Student: I have two sequences, both numbered straight along the chain.
Target: MKIATTLKEIEQHINENPFALLLIKAPNCGVCTAVAQQLEALLPTYPTLSAMQANIADIPEMASYFHALTAPVVLIFYEQKEVERFARFVPLQELKVRLDFWQNLHA
Starting nanobody: QVQLQESGGGLVQPGGSLRLSCAASGSTISDYHVGWYRQAPGKQREPVAISVREDLTFYAEPVKGRFTISRDNAQNKVYLQMNSLKPEDTAVYYCWLLDRGTSRESWGQGTQVTVSS

Structure prediction before any mutation:
């Protein structure tokens, strides 16, 4: 999963990929690390999904830009629009259902 | 459980219009993804139009510019306005909901749309 260090990289990722995911992490967040590992395991199932992660410490403006008030936050974008959001609690089974839905719609 | 009932299907000539309605009962639709799918004979069921929320909608390429999905959260209804109908639009049309909290899907029984001269 690619790591962004600037907001511009994130904007380009969303604009250039019809089906995109962003994981927003924070420093010293064990839950964020667990979510990142779970996402890495899921990504091979979603070949059309382009995933990126970023830490709020590297890109503080993400908090206001995405209204990311907690960590972790998982955002899913379809055709450049935010269509799913998981904040604070990222239930893997629910995330998988939503990724399945959007992947099948893209095909 | 949410129950869905479609109406408004029928026989129409090419170039005509139909408006499908879907009444939901058992829960409110305000936090649901809502949509319409269709299934033509011998084909897989496919998405036609999806509404994530009132101001965010997605359309399958063959229907863009001709079909419009809308929702009335107060009346618990979903609509599909179908204009400039073509023979390839002939299918059974299904109302669909996805509960954003549980990720549970609900399907209607379907309504037939036939576009023929």
């Amino acid at each position: 999963m690619k790591i962004a260090t600037t907001l511009k990289e994130i904007e380009q990722h969303i604009n250039e990929n019809p089906f995109a995911l962003l994981l927003i992490k924070a420093p010293n967040c064990g839950v964020c690390t667990a979510v990142a590992q779970q996402l890495e395991a899921l990504l091979p199932t979603y070949p059309t999904l382009s995933a990126m992660q970023a830490n709020i410490a590297d890109i503080p403006e993400m908090a206001s830009y995405f209204h990311a008030l907690t960590a972790p936050v998982v955002l899913i974008f379809y055709e450049q629009k935010e269509v799913e959001r998981f904040a604070r609690f990222v239930p893997l089974q629910e995330l998988k259902v939503r990724l399945d839905f959007w992947q099948n719609l893209h095909a | 459980q949410v129950q869905l009932q479609e109406s408004g299907g029928g026989l129409v000539q090419p170039g005509g219009s139909l408006r499908l309605s879907c009444a939901a009962s058992g829960s409110t639709i305000s936090d649901y993804h809502v949509g319409w799918y269709r299934q033509a004979p011998g084909k897989q069921r496919e998405p036609v139009a999806i509404s994530v929320r009132e101001d965010l909608t997605f359309y399958a390429e063959p229907v863009k510019g001709r079909f419009t999905i809308s929702r009335d959260n107060a009346q618990n209804k979903v609509y599909l306005q179908m204009n400039s109908l073509k023979p390839e639009d002939t299918a059974v049309y299904y109302c669909w909901l996805l509960d954003r909290g549980t990720s549970r899907e609900s399907w209607g029984q379907g309504t037939q749309v036939t576009v023929s001269s």
What is the target, and where does the nanobody sit?

Tutor: It is a thioredoxin domain-containing protein from Pseudomonadota. The site combines a strand region, with Y78, E79, K81, E82, V83 and E84, and a helical face with E94, V97, R98, F101, W102, N104 and L105. So it offers greasy and aromatic surface edged with charge. Nothing here was measured at the bench: structures and effects alike are a structure prediction model's output.

Student: What does the starting nanobody place there?

Tutor: In CDR1, H33 hydrogen-bonds to the target's E84. In CDR2, I50, V52, L56 and F58 cover F101, L105, V83, W102, K81, Y78 and E79, while R53 hydrogen-bonds to the backbone of E82. In CDR3, W96 lies against F101, and S103 meets E94, V97 and R98. This design is our first reference; a step replaces it only if the prediction favors the change.

Student: The first step is in CDR3: R to K at position 100, T to N at 102 and R to V at 104. What happens?

Tutor: Together they are predicted to improve binding, so all three carry forward. R100 made a backbone hydrogen bond to the target's R98 while holding its like charge nearby. K100 keeps the bond, and the charge clash is no longer seen, which may be part of the gain. Position 102 stays at the fringe of E94, and 104 has no steady contact before or after.

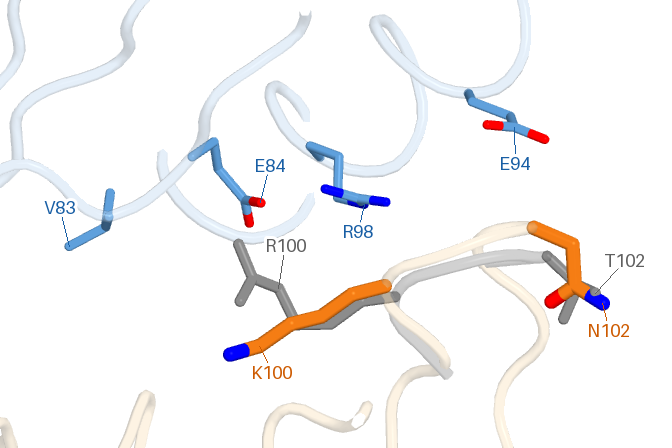
R to K at position 100 and T to N at 102, with target residues V83, E84, E94 and R98; old side chains are gray, new ones orange and the target's residues blue. Only one of the repeated predictions is pictured each time, with dashes for its possible hydrogen bonds; the text follows the consensus of the predictions, so the two can differ.

Student: Next, L to F at position 56 in CDR2 and L to S at 98 in CDR3?

Tutor: That pair is predicted to impair binding severely, and the reference stays. L56 had rested on the target's K81, and L98 had only grazed R98. With both changed, the model can't settle on a reliable pose, so there are no new contacts to interpret and no way to divide the blame.

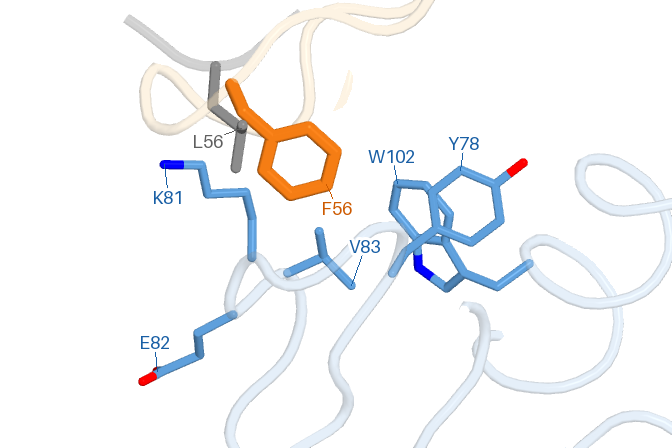
L to F at position 56, laid onto the earlier design's pose, near Y78, K81, E82, V83 and W102.

Student: What about T to S at position 57 in CDR2, with D to E at 99 in CDR3?

Tutor: This step is expected to help, and both substitutions join the reference. Position 57 touches nothing steadily either way. D99 only brushed the target's R98, whereas E99 gains a backbone hydrogen bond to it. Around them, H33 adds a hydrogen bond to R98 and L98 settles against it, while K100 gives up its own backbone bond. The contacts shift toward R98, but which substitution matters is unresolved.

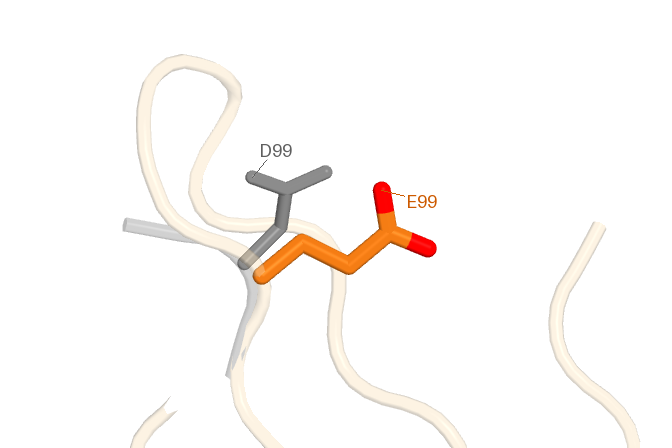
D to E at position 99, with no target residue close enough to be drawn.

Student: Then L to T at position 56, W to G at 96 and N to H at 102?

Tutor: The trio is predicted to hurt binding badly, so the reference is unchanged. T56 merely grazes K81, G96 has no side chain to lay against the target's F101, and H102 trades the edge of E94 for that of V97. The binder shifts: Y37, P47 and I50 find contacts with F101, N104 and W102, but H33 loses E84 and R98. Losing the large aromatic at 96 is a likely contributor, though the step doesn't isolate it.

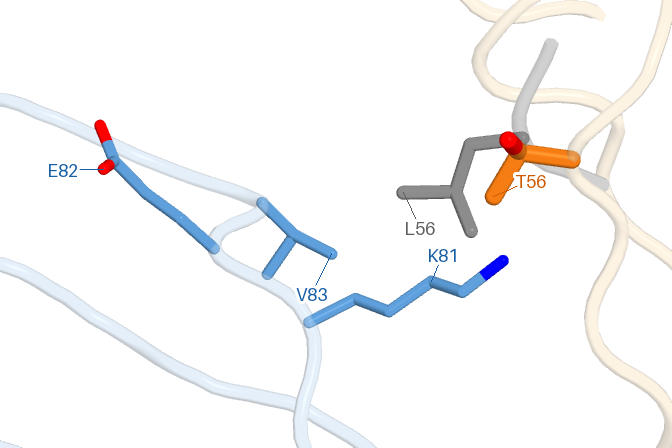
L to T at position 56, near K81, E82 and V83.

Student: And T to I at position 28 in CDR1, with G to S at 101 in CDR3?

Tutor: That is expected to hurt a great deal, and neither is kept. Yet position 28 has no steady contact before or after, and 101 stays at the margin of E94 and R98. Elsewhere, K100 regains its backbone bond to R98, while H33 loses its bond to that residue and L98 its packing. These modest changes don't explain so large a drop.

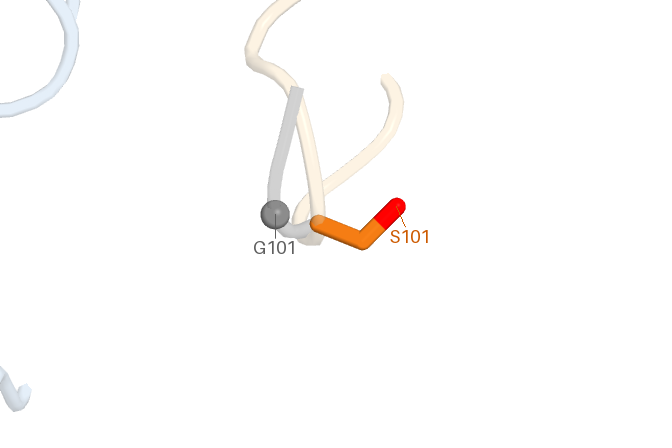
G to S at position 101, with no target residue close enough to be drawn.

Student: Now R to S at position 53 in CDR2, E to D at 99 and G to S at 101, both in CDR3?

Tutor: Binding is predicted to improve, and all three become part of the reference. S53 gives up the arginine's hydrogen bond to the backbone of E82, and D99 returns to brushing R98 without the backbone bond. H33 also loses its bond to R98. In exchange, the framework residues Y37 and P47 now meet the target's F101, and P47 also reaches N104. The added greasy contact may outweigh the lost polar ones. S101 sits in a favorable set here, so it need not be harmful in itself.

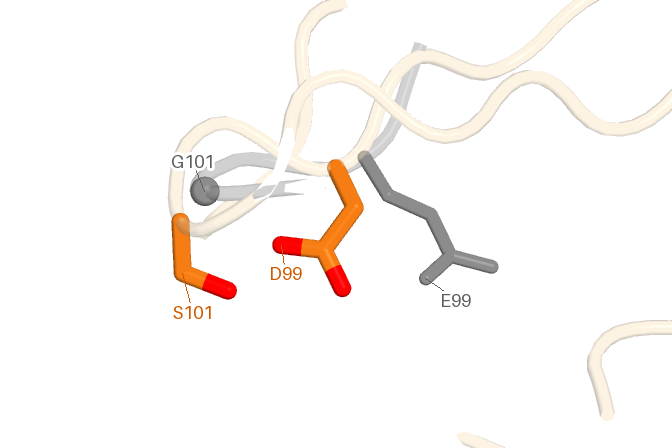
G to S at position 101 and E to D at 99, with no target residue close enough to be drawn.

Student: What if L becomes S at position 56, L becomes S at 98 and S becomes G at 103?

Tutor: The combination is predicted to impair binding greatly, and the reference holds. S56 barely meets K81. S98 swaps packing against R98 for a hydrogen bond to it. G103 loses the most: S103 had hydrogen-bonded to the backbone of E94 and to R98 while resting on E94 and V97, and glycine has no side chain to do that.

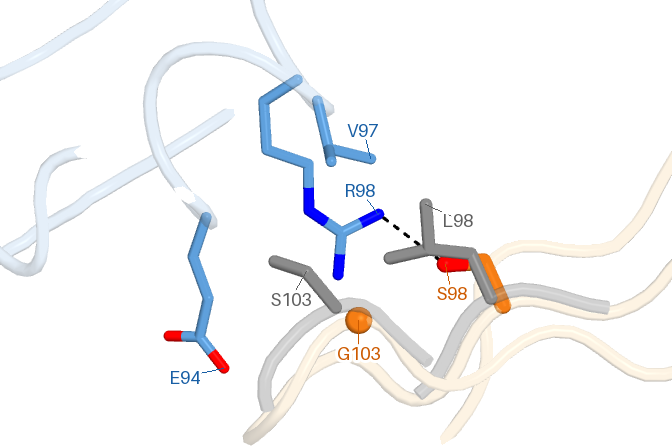
S to G at position 103 and L to S at 98, near E94, V97 and R98.

Student: Would L to R at position 56 and Y to V at 59, both in CDR2, do better?

Tutor: No, a large loss of binding is predicted, and both are dropped. R56 does form a salt bridge with the target's E79, but the leucine's packing on K81 disappears. V59 stays marginal, near F101 and L105, where Y59 had grazed L105. Perhaps one new charge pair can't repay the lost greasy contact.

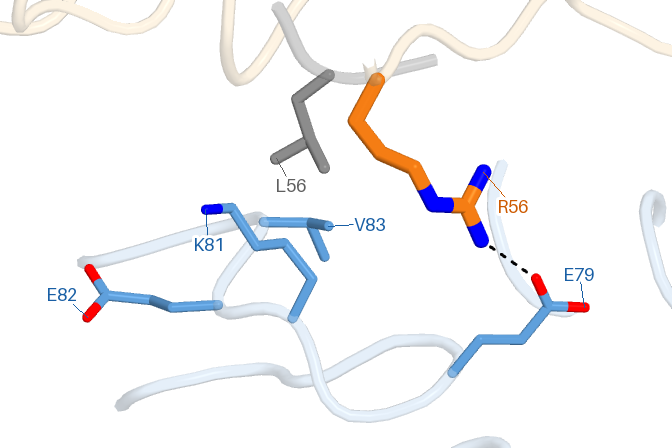
L to R at position 56, near E79, K81, E82 and V83.

Student: Two arginines in CDR3, then: D to R at position 99 and S to R at 103?

Tutor: They are expected to hurt badly, so the reference stands. R103 gains a salt bridge with E84, a hydrogen bond to the backbone of R85 and packing on F86 and E94, but it also brings its positive charge close to R98. R99 has no steady contact. Meanwhile H33 loses its packing on E84, W96 comes away from F101 and K100 loses its backbone bond to R98. Crowding by the much larger side chain at 103 could explain some of this.

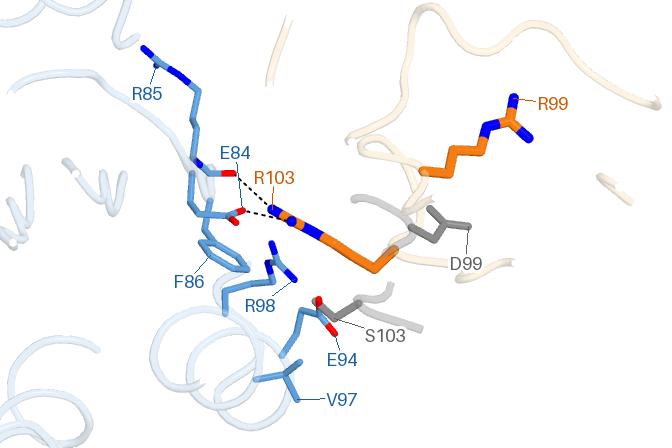
S to R at position 103 and D to R at 99, near E84, R85, F86, E94, V97 and R98.

Student: How about I to P at position 50, V to L at 52 and F to L at 58, all in CDR2?

Tutor: This step is predicted to impair binding heavily, and nothing carries over. In the reference, I50 covers the target's F101 and W102, V52 covers V83 and W102, and F58 spans Y78, E79, K81, V83 and W102. The changed design has no dependable pose. Proline's rigidity might disturb the loop, but three neighboring substitutions can't be told apart.

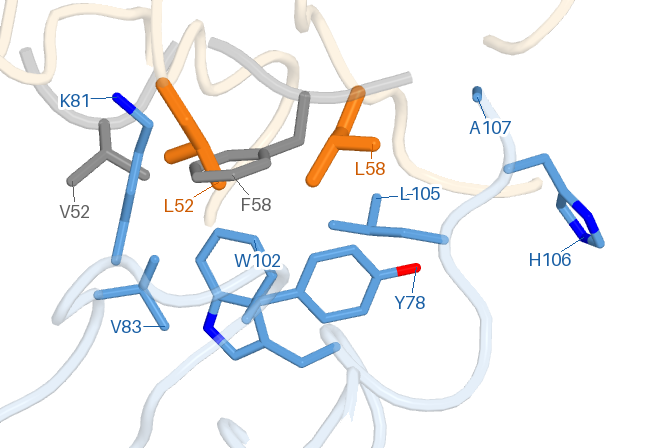
F to L at position 58 and V to L at 52, near Y78, K81, V83, W102, L105, H106 and A107.

Student: And V to W at position 52 with K to Q at 100?

Tutor: That is expected to hurt strongly, leaving the reference as it was. V52 is a small side chain against V83 and W102, and K100 contributes a backbone hydrogen bond to R98. Again the model finds no trustworthy pose. Tryptophan may simply be too big for the space at 52, but the change at 100 came along with it.

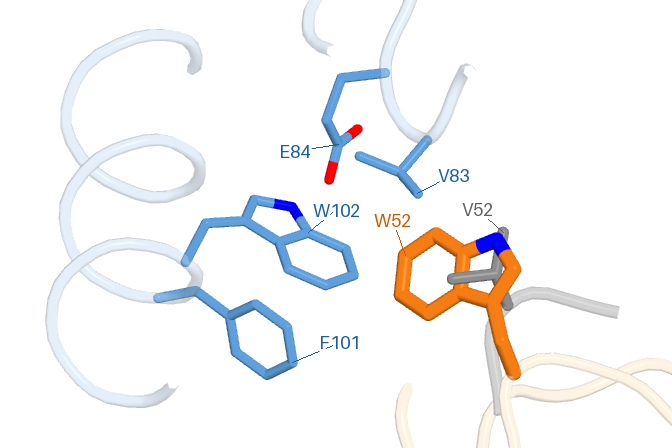
V to W at position 52, near V83, E84, F101 and W102.

Student: Next, H to S at position 33 in CDR1, with L to I at 98 and D to P at 99 in CDR3?

Tutor: Binding is predicted to suffer severely, and the reference remains. S33 makes no steady contact, whereas H33 both hydrogen-bonded to and packed against E84; serine is probably too short to replace it. I98 still rests on R98. P99 gains a backbone hydrogen bond to R98, but K100 loses its own, and S103 loses V97 and its bond to R98.

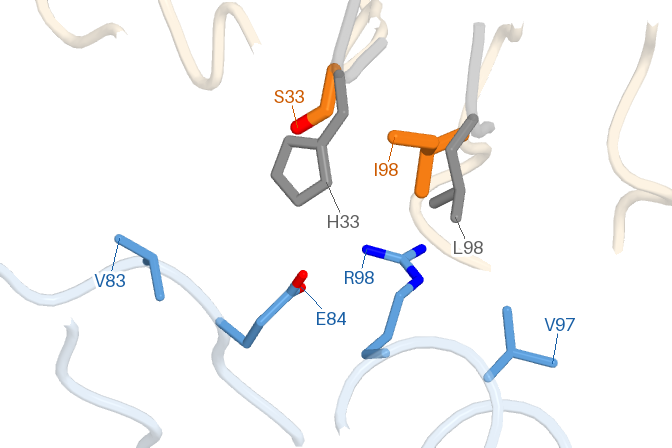
L to I at position 98 and H to S at 33, near V83, E84, V97 and R98.

Student: Methionine is greasy too. What about L to M at position 56 and F to M at 58, plus D to A at 99?

Tutor: Even so, a large drop in binding is predicted, and all three are rejected. M56 keeps K81, and M58 keeps Y78, E79, K81 and W102 but loses V83. A99 still brushes R98, while L98 no longer packs there. Methionine lacks phenylalanine's flat ring, which may matter beside Y78 and W102, but the surviving contacts don't fully account for the drop.

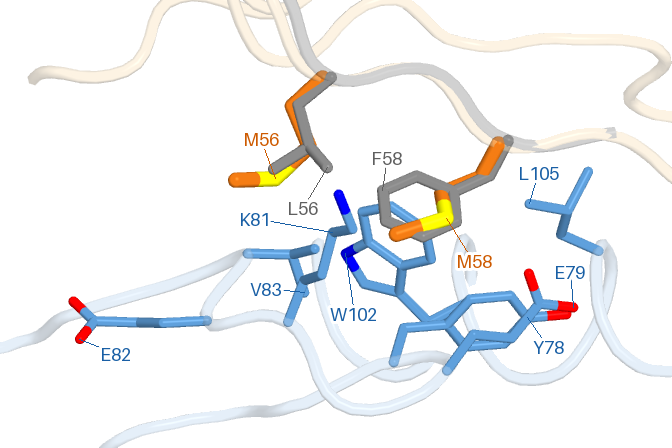
F to M at position 58 and L to M at 56, near Y78, E79, K81, E82, V83, W102 and L105.

Student: Then F to V at position 58, W to I at 96 and K to Q at 100?

Tutor: The set is expected to hurt badly, and the reference doesn't move. Two aromatics go at once: F58, which spans the strand region and W102, and W96, which lies on F101. No reliable pose emerges. Smaller side chains would probably leave part of that surface uncovered, though Q100 could also contribute.

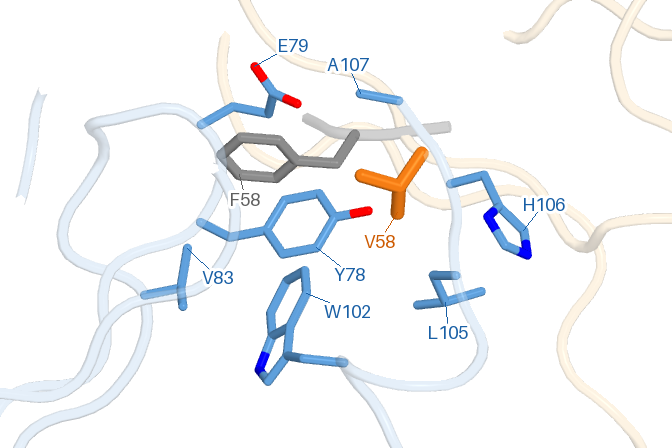
F to V at position 58, near Y78, E79, V83, W102, L105, H106 and A107.

Student: And L to V at position 56 with W to D at 96?

Tutor: A severe loss of binding is predicted, so neither is adopted. V56 is a shorter greasy residue where L56 met K81, and D96 puts a negative charge where W96 faced the target's F101. The pose can't be trusted here either. A charged group against an aromatic ring is a plausible culprit, but V56 isn't cleared.

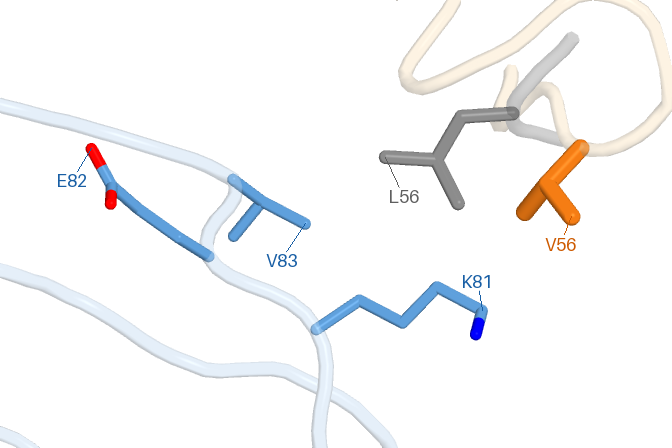
L to V at position 56, near K81, E82 and V83.

Student: Could arginine return? I mean S to R at position 53, with F to L at 58 and N to T at 102.

Tutor: It is predicted to impair binding greatly, and S53 stays in the reference. R53 does recover the hydrogen bond to the backbone of E82. But L58 keeps only Y78 and W102, T102 still just grazes E94, and Y37 and P47 lose their contacts with F101 and N104. I50 gains L105. The smaller footprint at 58 probably costs something, and the recovered bond doesn't rescue the set.

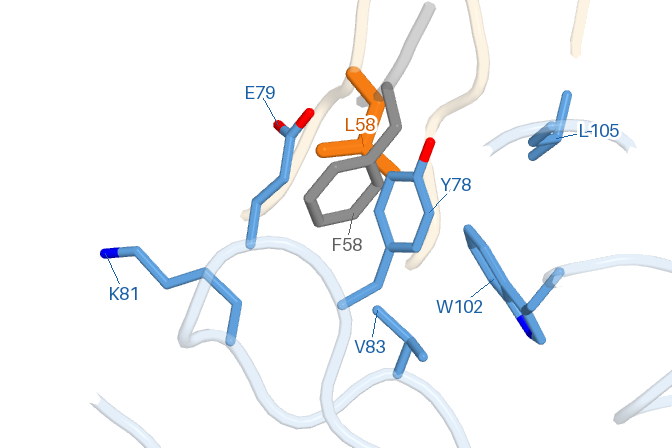
F to L at position 58, near Y78, E79, K81, V83, W102 and L105.

Student: What of I to T at position 50, F to Q at 58 and N to R at 102?

Tutor: These are expected to hurt very much, and the reference is kept. I50 and F58 are greasy residues against F101, W102 and the strand region; T50 and Q58 are more polar, which suits that surface poorly. The model offers no confident placement, so R102's share is unknown.

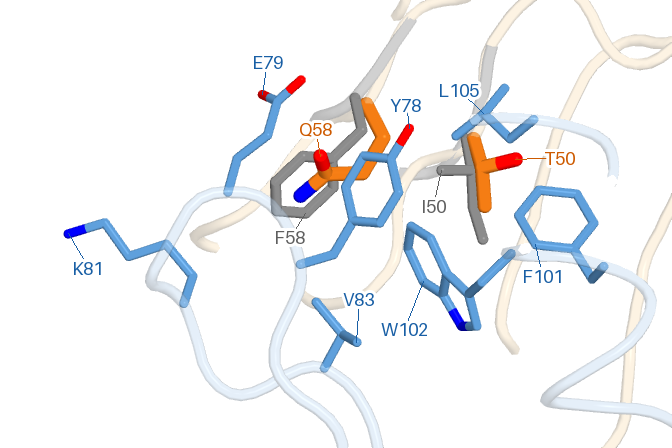
F to Q at position 58 and I to T at 50, laid onto the earlier design's pose, near Y78, E79, K81, V83, F101, W102 and L105.

Student: And L to K at position 56, W to Y at 96 and S to F at 103?

Tutor: Binding is predicted to be impaired, plainly but less drastically than in the other losing steps. K56 still lies along K81 and adds a hydrogen bond to the backbone of E82. Y96 bonds to R98 but leaves F101. F103 touches F86 and E94, yet loses V97 and both of serine's hydrogen bonds; phenylalanine's side chain can't make them. K100's backbone bond to R98 goes too.

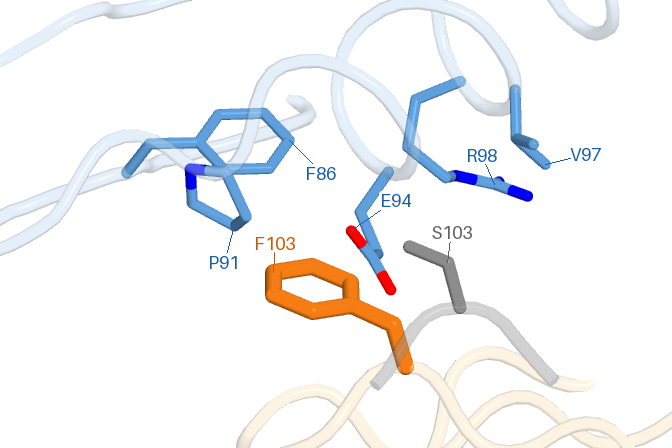
S to F at position 103, near F86, P91, E94, V97 and R98.

Student: So which design is best overall?

Tutor: The reference set by the step that brought in S53, D99 and S101. Compared with the start, it carries S53, S57, K100, S101, N102 and V104, and it is predicted to improve binding by a large margin, with a confident modelled interface.
Final design: QVQLQESGGGLVQPGGSLRLSCAASGSTISDYHVGWYRQAPGKQREPVAISVSEDLSFYAEPVKGRFTISRDNAQNKVYLQMNSLKPEDTAVYYCWLLDKSNSVESWGQGTQVTVSS

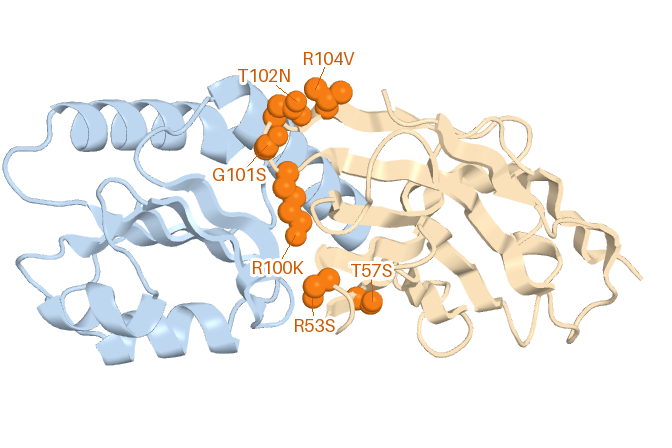
The whole final complex, with the target in pale blue, the binder in pale orange and the side chains that differ from the start as orange spheres.

Student: What does this target want from a binder, then?

Tutor: The predictions favor a greasy CDR2 with well-fitted shapes. Keep I at 50 and V at 52 for F101, W102 and V83, and F at 58 to span Y78 through W102; L, M, V and Q at 58 all sit in losing sets. At 56, L suits K81, and none of seven replacements appears in a winning set, even those that gain a polar contact.

In CDR3, keep a large aromatic at 96, ideally W, for F101. Position 103 wants a small side chain that can hydrogen-bond, as S does with E94 and R98; G is too little, while R and F come with losses. L at 98 rests on R98, and K at 100 is favored over R or Q, though its bond is a backbone one. Position 99 accepts D or E, while R, P and A all appear in losing sets.

In CDR1, H at 33 serves E84. Avoid adding positive charge near R98, and don't assume a new hydrogen bond or salt bridge will pay for lost greasy contact. At 53, giving up such a bond belonged to a winning set.

Student: How firmly should I hold those rules?

Tutor: Loosely. Every step combined substitutions, so no single residue's effect is isolated, and whether any of these designs really binds is unknown.